Student: What makes this site chemically awkward? The target is an ArsR/SmtB family transcription factor from Spirosoma sp. KNUC1025, and the binder is a 63-residue minibinder.
Target sequence: MTDLTIDRVAEVLEAMAHPMRVRILATLAGKHHMTLGTLEQQLEISFPVLSSHLAQLKDQNILTSEYQGNEVCYSLADASLQKVASLLRAKYC
Starting binder: MEEEEFRRIFERYKKKARRIFEEAERRGEMTEETQRALAEIIVAALAAALEFLEREERRRRRR

Structure prediction before any mutation:
Amino acid sequence: MTDLTIDRVAEVLEAMAHPMRVRILATLAGKHHMTLGTLEQQLEISFPVLSSHLAQLKDQNILTSEYQGNEVCYSLADASLQKVASLLRAKYC
Amino acid sequence: MEEEEFRRIFERYKKKARRIFEEAERRGEMTEETQRALAEIIVAALAAALEFLEREERRRRRR
């Protein structure tokens, strides 16, 4: 159902067109899902800045979030993006 | 400007993806191979963007 279309590819590429969002997506591709605190620590960026980029990625349906205890956990929103992450790990890990 | 060069990476990969999709449509074959090729475009774009950012960070370091 969530096959890649040209519109979806374009949406993903446009969302990646910021240095911090590239780093966020690369980090999540390596880990499947991460808490907000772990992302903040690994990326060494302030919570307001990180939160703004994560909100943009959620608005574009690239990321999804859920609570894990008292923390928000982020992961890739659908199966097609998770396939992208698997390919990235296979090629560049 | 670093921002302009950075965004051009993604414009280039968008064009590549469009060519792959148009070829598949012309042949009437939206195969699993086409889906993999489109996914690989996204991977390649991410990799190229990361490499660009790493080069820019090294350029900023004292020499």
């Amino acid at each position: 159902m969530t096959d890649l279309t040209i519109d979806r590819v374009a949406e993903v590429l446009e969302a990646m067109a910021h240095p911090m969002r590239v780093r966020i997506l690369a980090t999540l591709a390596g880990k499947h899902h991460m808490t907000l605190g772990t992302l903040e620590q690994q990326l060494e960026i302030s919570f307001p800045v990180l939160s703004s980029h994560l909100a943009q990625l959620k608005d574009q349906n690239i990321l999804t979030s859920e609570y894990q205890g008292n923390e928000v956990c982020y992961s890739l929103a659908d199966a097609s993006l998770q396939k992208v992450a698997s390919l990235l790990r296979a090629k560049y890990c | 400007m670093e921002e302009e060069e950075f965004r051009r990476i993604f414009e280039r990969y968008k064009k590549k993806a469009r060519r792959i999709f148009e070829e598949a449509e012309r042949r009437g074959e939206m195969t699993e191979e086409t889906q993999r090729a489109l996914a690989e475009i996204i991977v390649a774009a991410l990799a190229a963007a990361l490499e660009f950012l790493e080069r820019e960070e090294r350029r900023r370091r004292r020499r």

Tutor: The site is a greasy surface made mostly of helices, dotted with charged and polar groups. A binder must cover the oily part without stranding its own charges there, yet still offer partners to the polar groups. Nobody has measured binding here: every structure and every effect we discuss is a structure prediction model's output. The binder presents two helices, which I'll call helix 1 and helix 2.

Student: Take F6H/A39L first. Position 6 is on helix 1 and position 39 on helix 2. What happens?

Tutor: The mutant is predicted to impair binding, so the starting design remains the current lead. Binder Phe6 lies against target Ala17, His18, Pro19 and Val22, and His6 touches the same four. Leu39 gains Ser80 and Lys83 but leaves Val84 and Leu87, while binder Ile42 loses Leu4. One likely factor is that histidine is more polar than phenylalanine, a poorer match for a greasy patch. The pair can't be separated.

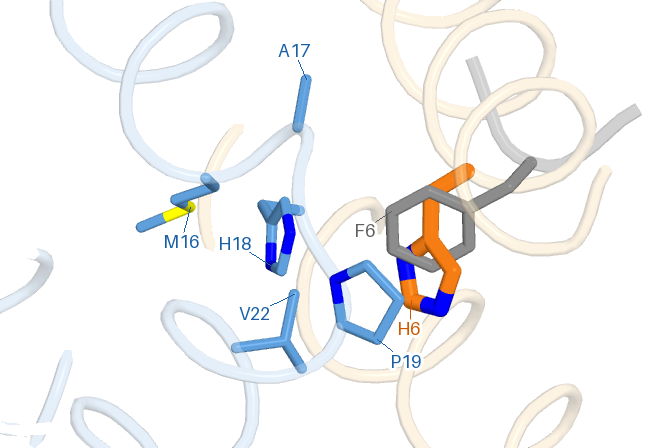
F6H beside target Met16, Ala17, His18, Pro19 and Val22, with the old side chain gray, the new one orange and the target's residues blue. Dashes in these pictures mark polar contacts in a single prediction; the text counts only contacts that most of the models share.

Student: Next is V43A/L46A, two substitutions on helix 2. Does trimming both side chains matter?

Tutor: Together they are expected to help, and both carry forward into a new current lead. Val43 touches target Val84, Leu87, Leu88 and Tyr92; Ala43 keeps the two leucines and adds Lys91. Leu46 reaches Met16, Val22, Ala26 and Leu88, whereas Ala46 keeps only Leu88. Contacts are lost at both positions, so the list alone doesn't explain the gain. Perhaps the smaller side chains let neighbors settle better: binder Ile42 picks up Met16, and Arg7 hydrogen-bonds to the backbone of target Ala17.

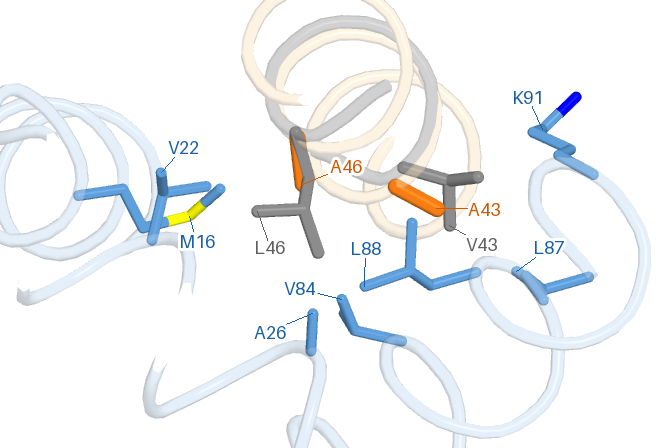
V43A/L46A beside target Met16, Val22, Ala26, Val84, Leu87, Leu88 and Lys91.

Student: What about A39M/L50F, again both on helix 2?

Tutor: This mutant is computed to be unfavorable, and the lead stands. Met39 adds target Leu4, Ser80 and Val84 to Ala39's contact with Lys83. Phe50 keeps Val22, Ala26 and Tyr92 but gives up Leu50's contact with Arg23. Meanwhile Ile42 loses Leu4 and Met16. The added bulk may be disturbing its neighbors, though which substitution is responsible stays open.

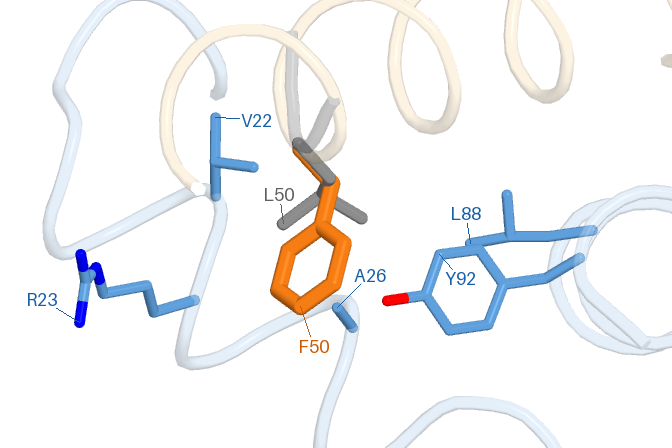
L50F beside target Val22, Arg23, Ala26, Leu88 and Tyr92.

Student: And A17R/A46E, which puts a charge on each helix?

Tutor: It is predicted to impair binding severely, so neither substitution is kept. In the lead, binder Ala17 lightly brushes target Ile6 and Val9, and Ala46 rests on Leu88. The model can't place the mutant reliably, so there are no new contacts to read. Charged side chains facing greasy residues are a plausible cause, but the two changes can't be told apart.

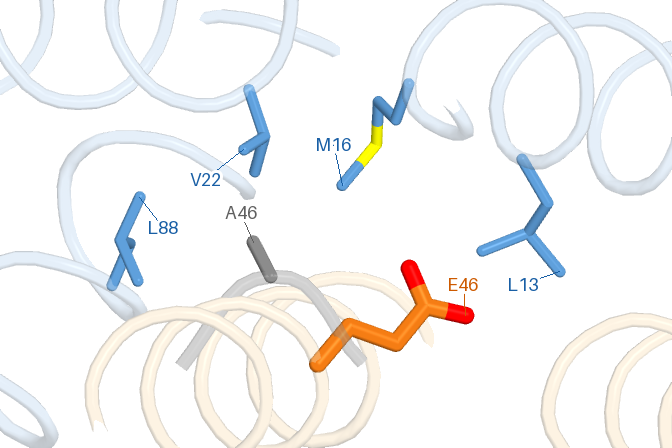
A46E, laid onto the earlier design's pose, beside target Leu13, Met16, Val22 and Leu88.

Student: Then K14F/L50I, with one substitution per helix?

Tutor: It is expected to make almost no difference, and the lead is unchanged. Lys14 touches target Ala10 and Leu13 and forms a salt bridge with Glu14. Phe14 loses that bridge but adds Ile6. Ile50 keeps all of Leu50's contacts: Val22, Arg23, Ala26 and Tyr92. A greasy contact may roughly offset the lost charge pairing at position 14.

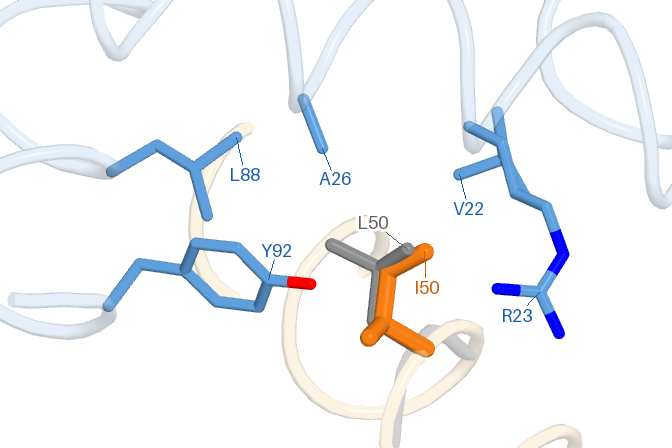
L50I beside target Val22, Arg23, Ala26, Leu88 and Tyr92.

Student: Now Q35G/I42D on helix 2. How does that fare?

Tutor: It is computed to be strongly unfavorable, and the lead holds. Gln35 touches target Asp3 and Leu4 and hydrogen-bonds to the backbone of Leu4; Gly35 has no side chain to do this. Ile42 sits among Leu4, Val9, Val12, Leu13, Met16 and Val84, of which Asp42 keeps only Val9 and Val12. A negative charge probably suits that oily pocket badly, but the lost glutamine may contribute too.

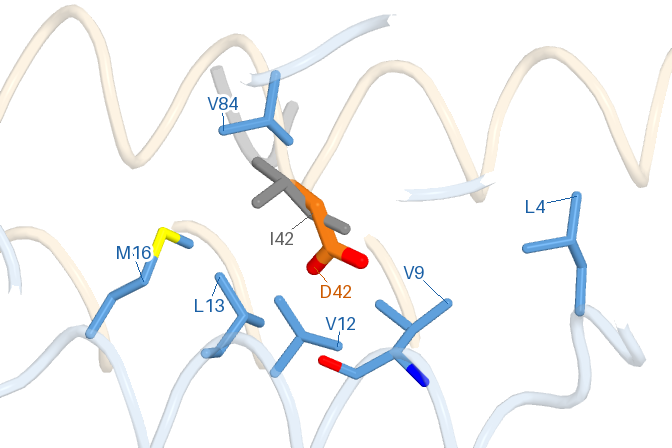
I42D beside target Leu4, Val9, Val12, Leu13, Met16 and Val84.

Student: Consider A17M/E40K: a larger greasy residue on helix 1 and a reversed charge on helix 2.

Tutor: The mutant is expected to hurt badly, so the lead stays. Met17 makes fuller contact with target Ile6 and Val9 than Ala17 does. Lys40, however, loses Glu40's salt bridge with Lys91 and most of its contact with Leu87. Two positive charges facing each other is one likely reason, though Met17's size could also be at fault.

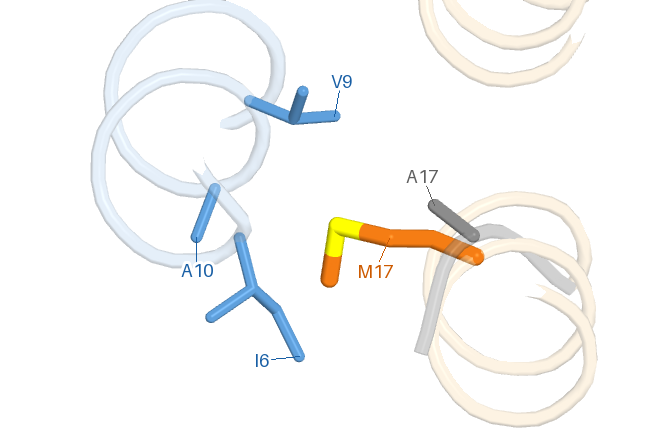
A17M beside target Ile6, Val9 and Ala10.

Student: How about F6M/A44K?

Tutor: That one is predicted to impair binding, and it is not adopted. Met6, on helix 1, keeps Phe6's contacts with target Ala17, His18 and Pro19 and adds Val22. On helix 2, Ala44 lightly touches Lys91, while Lys44 holds no steady contact. Like charges near Lys91 may matter here, but the loss of an aromatic ring at position 6 can't be excluded.

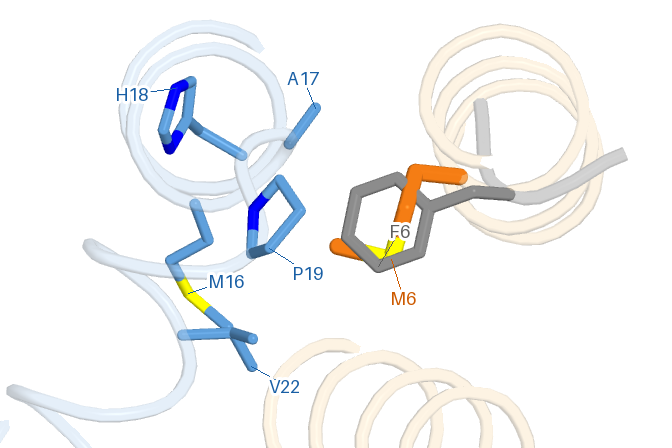
F6M beside target Met16, Ala17, His18, Pro19 and Val22.

Student: I42W/E54I changes helix 2 twice. What does the model say?

Tutor: It is computed to be very unfavorable, and the lead persists. Ile42 fills the pocket lined by target Leu4, Val9, Val12, Leu13, Met16 and Val84, and Glu54 hydrogen-bonds to Tyr92. Neither new side chain is placed with confidence. Tryptophan may simply be too large for the pocket, and isoleucine can't replace Glu54's hydrogen bond; the shares are unknown.

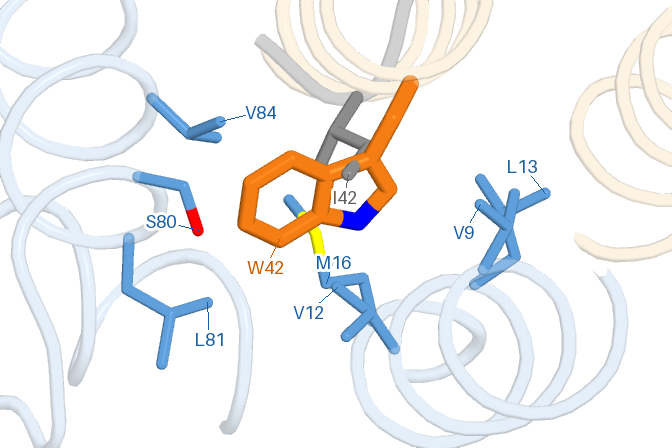
I42W beside target Val9, Val12, Leu13, Met16, Ser80, Leu81 and Val84.

Student: What of F10I/A45I, with position 10 on helix 1 and 45 on helix 2?

Tutor: It is expected to hurt a great deal, so nothing changes in the lead. Phe10 covers target Leu13, Met16 and Ala17, while Ala45 only grazes Leu13. The mutant's arrangement is too uncertain to compare contacts. Isoleucine is smaller than phenylalanine and may cover less surface, but extra bulk at position 45 is an equally open explanation.

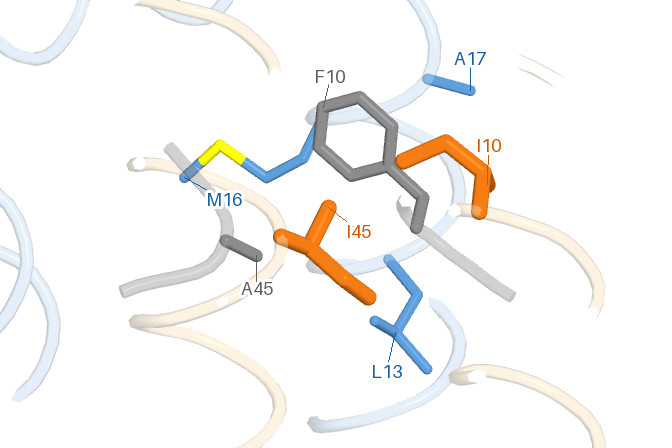
F10I/A45I beside target Leu13, Met16 and Ala17.

Student: F10L/K14Y keeps both changes on helix 1. Better or worse?

Tutor: Worse: the pair is predicted to impair binding, and the lead is retained. Leu10 holds target Met16 and Ala17 but drops Leu13. Tyr14 gains Ile6 beside Ala10 and Leu13, at the cost of Lys14's salt bridge with Glu14. Leucine's smaller side chain probably covers less than phenylalanine's, though the missing salt bridge may share the blame.

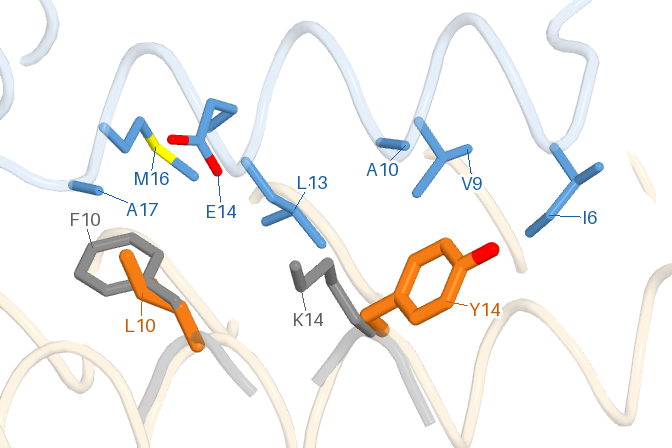
F10L/K14Y beside target Ile6, Val9, Ala10, Leu13, Glu14, Met16 and Ala17.

Student: And F10L combined with E54F on helix 2?

Tutor: This combination is computed to be highly unfavorable, leaving the lead as it was. Phe10's contacts with target Leu13, Met16 and Ala17 can't be followed, because the mutant has no reliable placement. Phe54 can't make Glu54's side-chain hydrogen bond to Tyr92, which may add to whatever Leu10 costs.

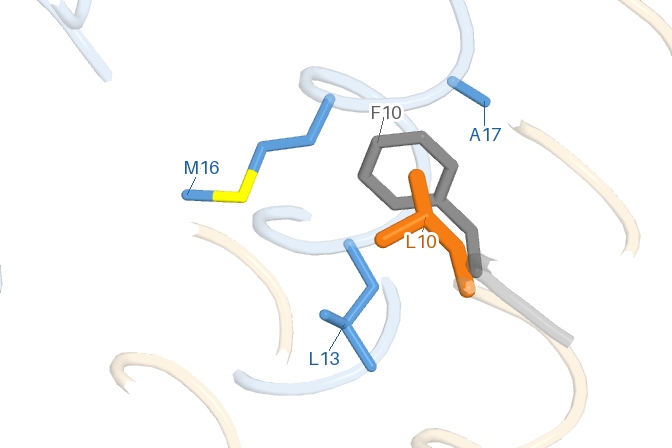
F10L beside target Leu13, Met16 and Ala17.

Student: F10V/L50I tries a still smaller residue at position 10. Its effect?

Tutor: Binding is predicted to be heavily impaired, and the lead survives. Val10 touches target Leu13, Glu14 and Ala17 but not Met16. Ile50 retains only Ala26, although the same substitution kept every contact when paired with K14F. That contrast points toward F10V as the likelier source, perhaps because valine fills too little space, but it isn't proof.

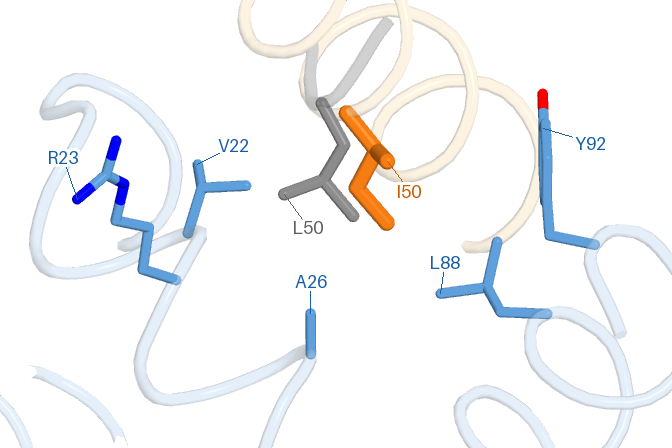
L50I beside target Val22, Arg23, Ala26, Leu88 and Tyr92.

Student: Now E40D/E51R, both on helix 2. One shortens an acid; the other swaps an acid for a base.

Tutor: The mutant is expected to help, and both substitutions join the current lead. Asp40 keeps the salt bridge with target Lys91 while losing Leu87. Glu51 barely meets Tyr92, whereas Arg51 lies against it and hydrogen-bonds to the backbone of Lys91. Arg7's hydrogen bond to the target disappears. The new contacts of Arg51 are the likeliest benefit, though the pair is untested separately.

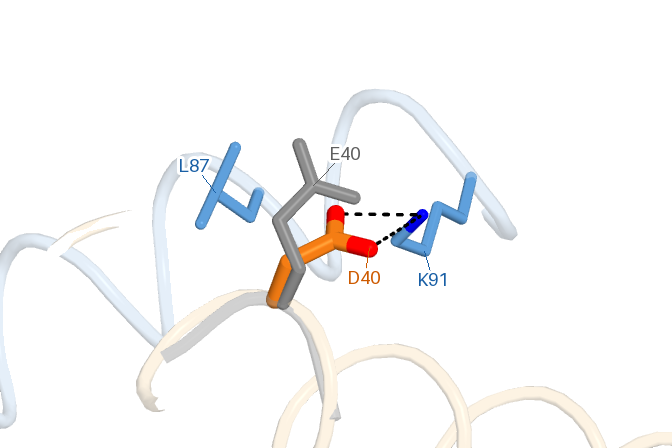
E40D beside target Leu87 and Lys91.

Student: Does Q35N/A49M on helix 2 suit this lead?

Tutor: No, it is computed to be unfavorable and is left out. Asn35 only skims target Thr2, Asp3, Leu4, Ser80 and Lys83, without Gln35's hydrogen bond to the backbone of Leu4. Met49 gains Met16, Ala17 and Val22, yet binder Phe10 loses Met16 and Ala17. Asparagine's shorter side chain may explain the first loss; Met49's bulk may crowd Phe10.

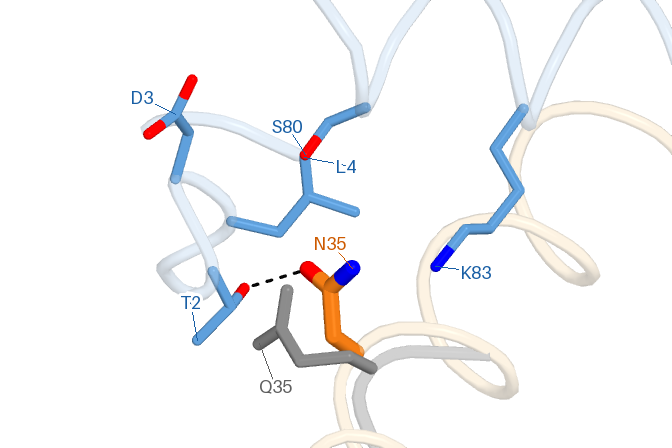
Q35N beside target Thr2, Asp3, Leu4, Ser80 and Lys83.

Student: What about K14R/F21R, two arginines on helix 1?

Tutor: They are expected to hurt, so the lead remains. Arg14 keeps the salt bridge with target Glu14 but loses Ala10 and Leu13. Arg21 keeps Ile6 and loses Phe21's contact with Thr5. Replacing a greasy ring with a charge next to Ile6 is a reasonable suspect, without clearing K14R.

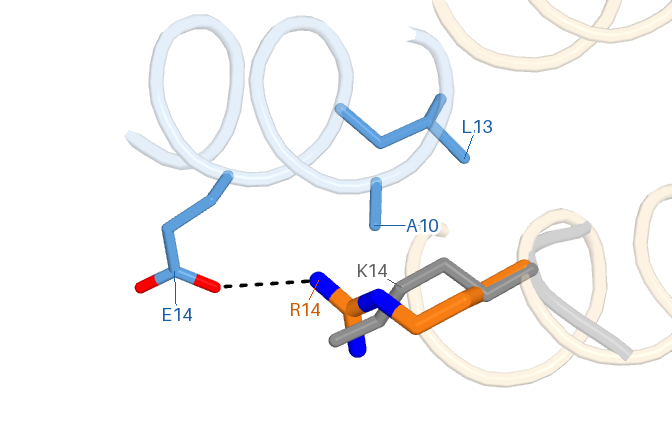
K14R beside target Ala10, Leu13 and Glu14.

Student: And F6L/A47L, one on each helix?

Tutor: The pair is predicted to impair binding, and the lead is kept. Leu6 still touches target Ala17, His18 and Pro19, as Phe6 does. Leu47 makes firmer contact with Lys91 and Tyr92 than Ala47, but binder Ile42 loses Met16 and Ala44 loses Lys91. Leucine's bulk at position 47 may shift its neighbors, and the lost ring at position 6 may also count.

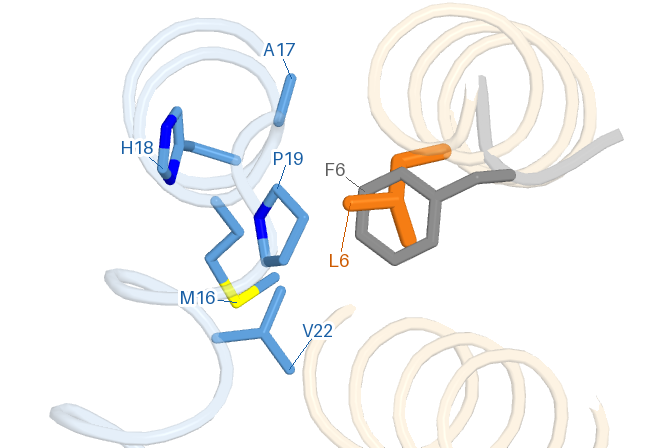
F6L beside target Met16, Ala17, His18, Pro19 and Val22.

Student: So which design finishes on top?

Tutor: The one carrying V43A/L46A/E40D/E51R, which is predicted to improve binding greatly over the starting design.
Final binder: MEEEEFRRIFERYKKKARRIFEEAERRGEMTEETQRALADIIAAAAAAALRFLEREERRRRRR

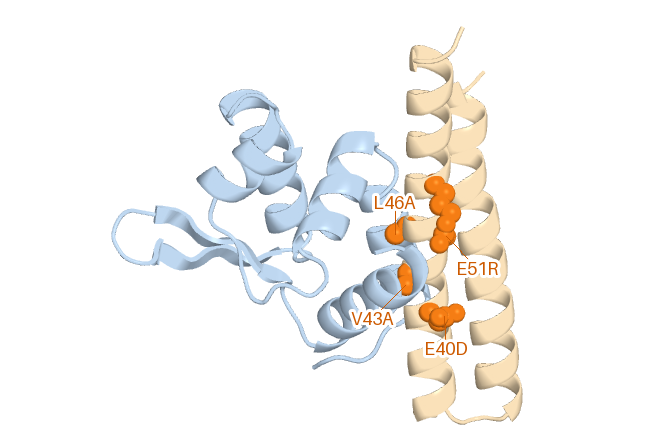
The whole final complex, target pale blue and binder pale orange, with the side chains that differ from the start as orange spheres.

Student: What does this target want from a binder, then?

Tutor: On helix 1, the predictions favor phenylalanine at positions 6 and 10: every replacement tried there sits in a losing pair, even when contacts survive. They also favor a small residue at 17 and a greasy one at 21. Position 14 is more forgiving, since lysine and phenylalanine come out about even, the latter alongside L50I.

On helix 2, Ile42 suits the oily pocket, where both an acid and a tryptophan appear in badly losing pairs. Gln35 is favored for reaching the backbone of target Leu4, and alanine for positions 43 and 46. Leu50 is a sound choice, with isoleucine possibly tolerated. Near target Lys91 and Tyr92, the predictions favor an acid at 40, arginine at 51 and glutamate at 54.

What to avoid is charge facing the greasy core, a positive charge at 40, and extra bulk where alanine already fits. Because the substitutions came in pairs, treat each of these as a strong hint, not a settled rule.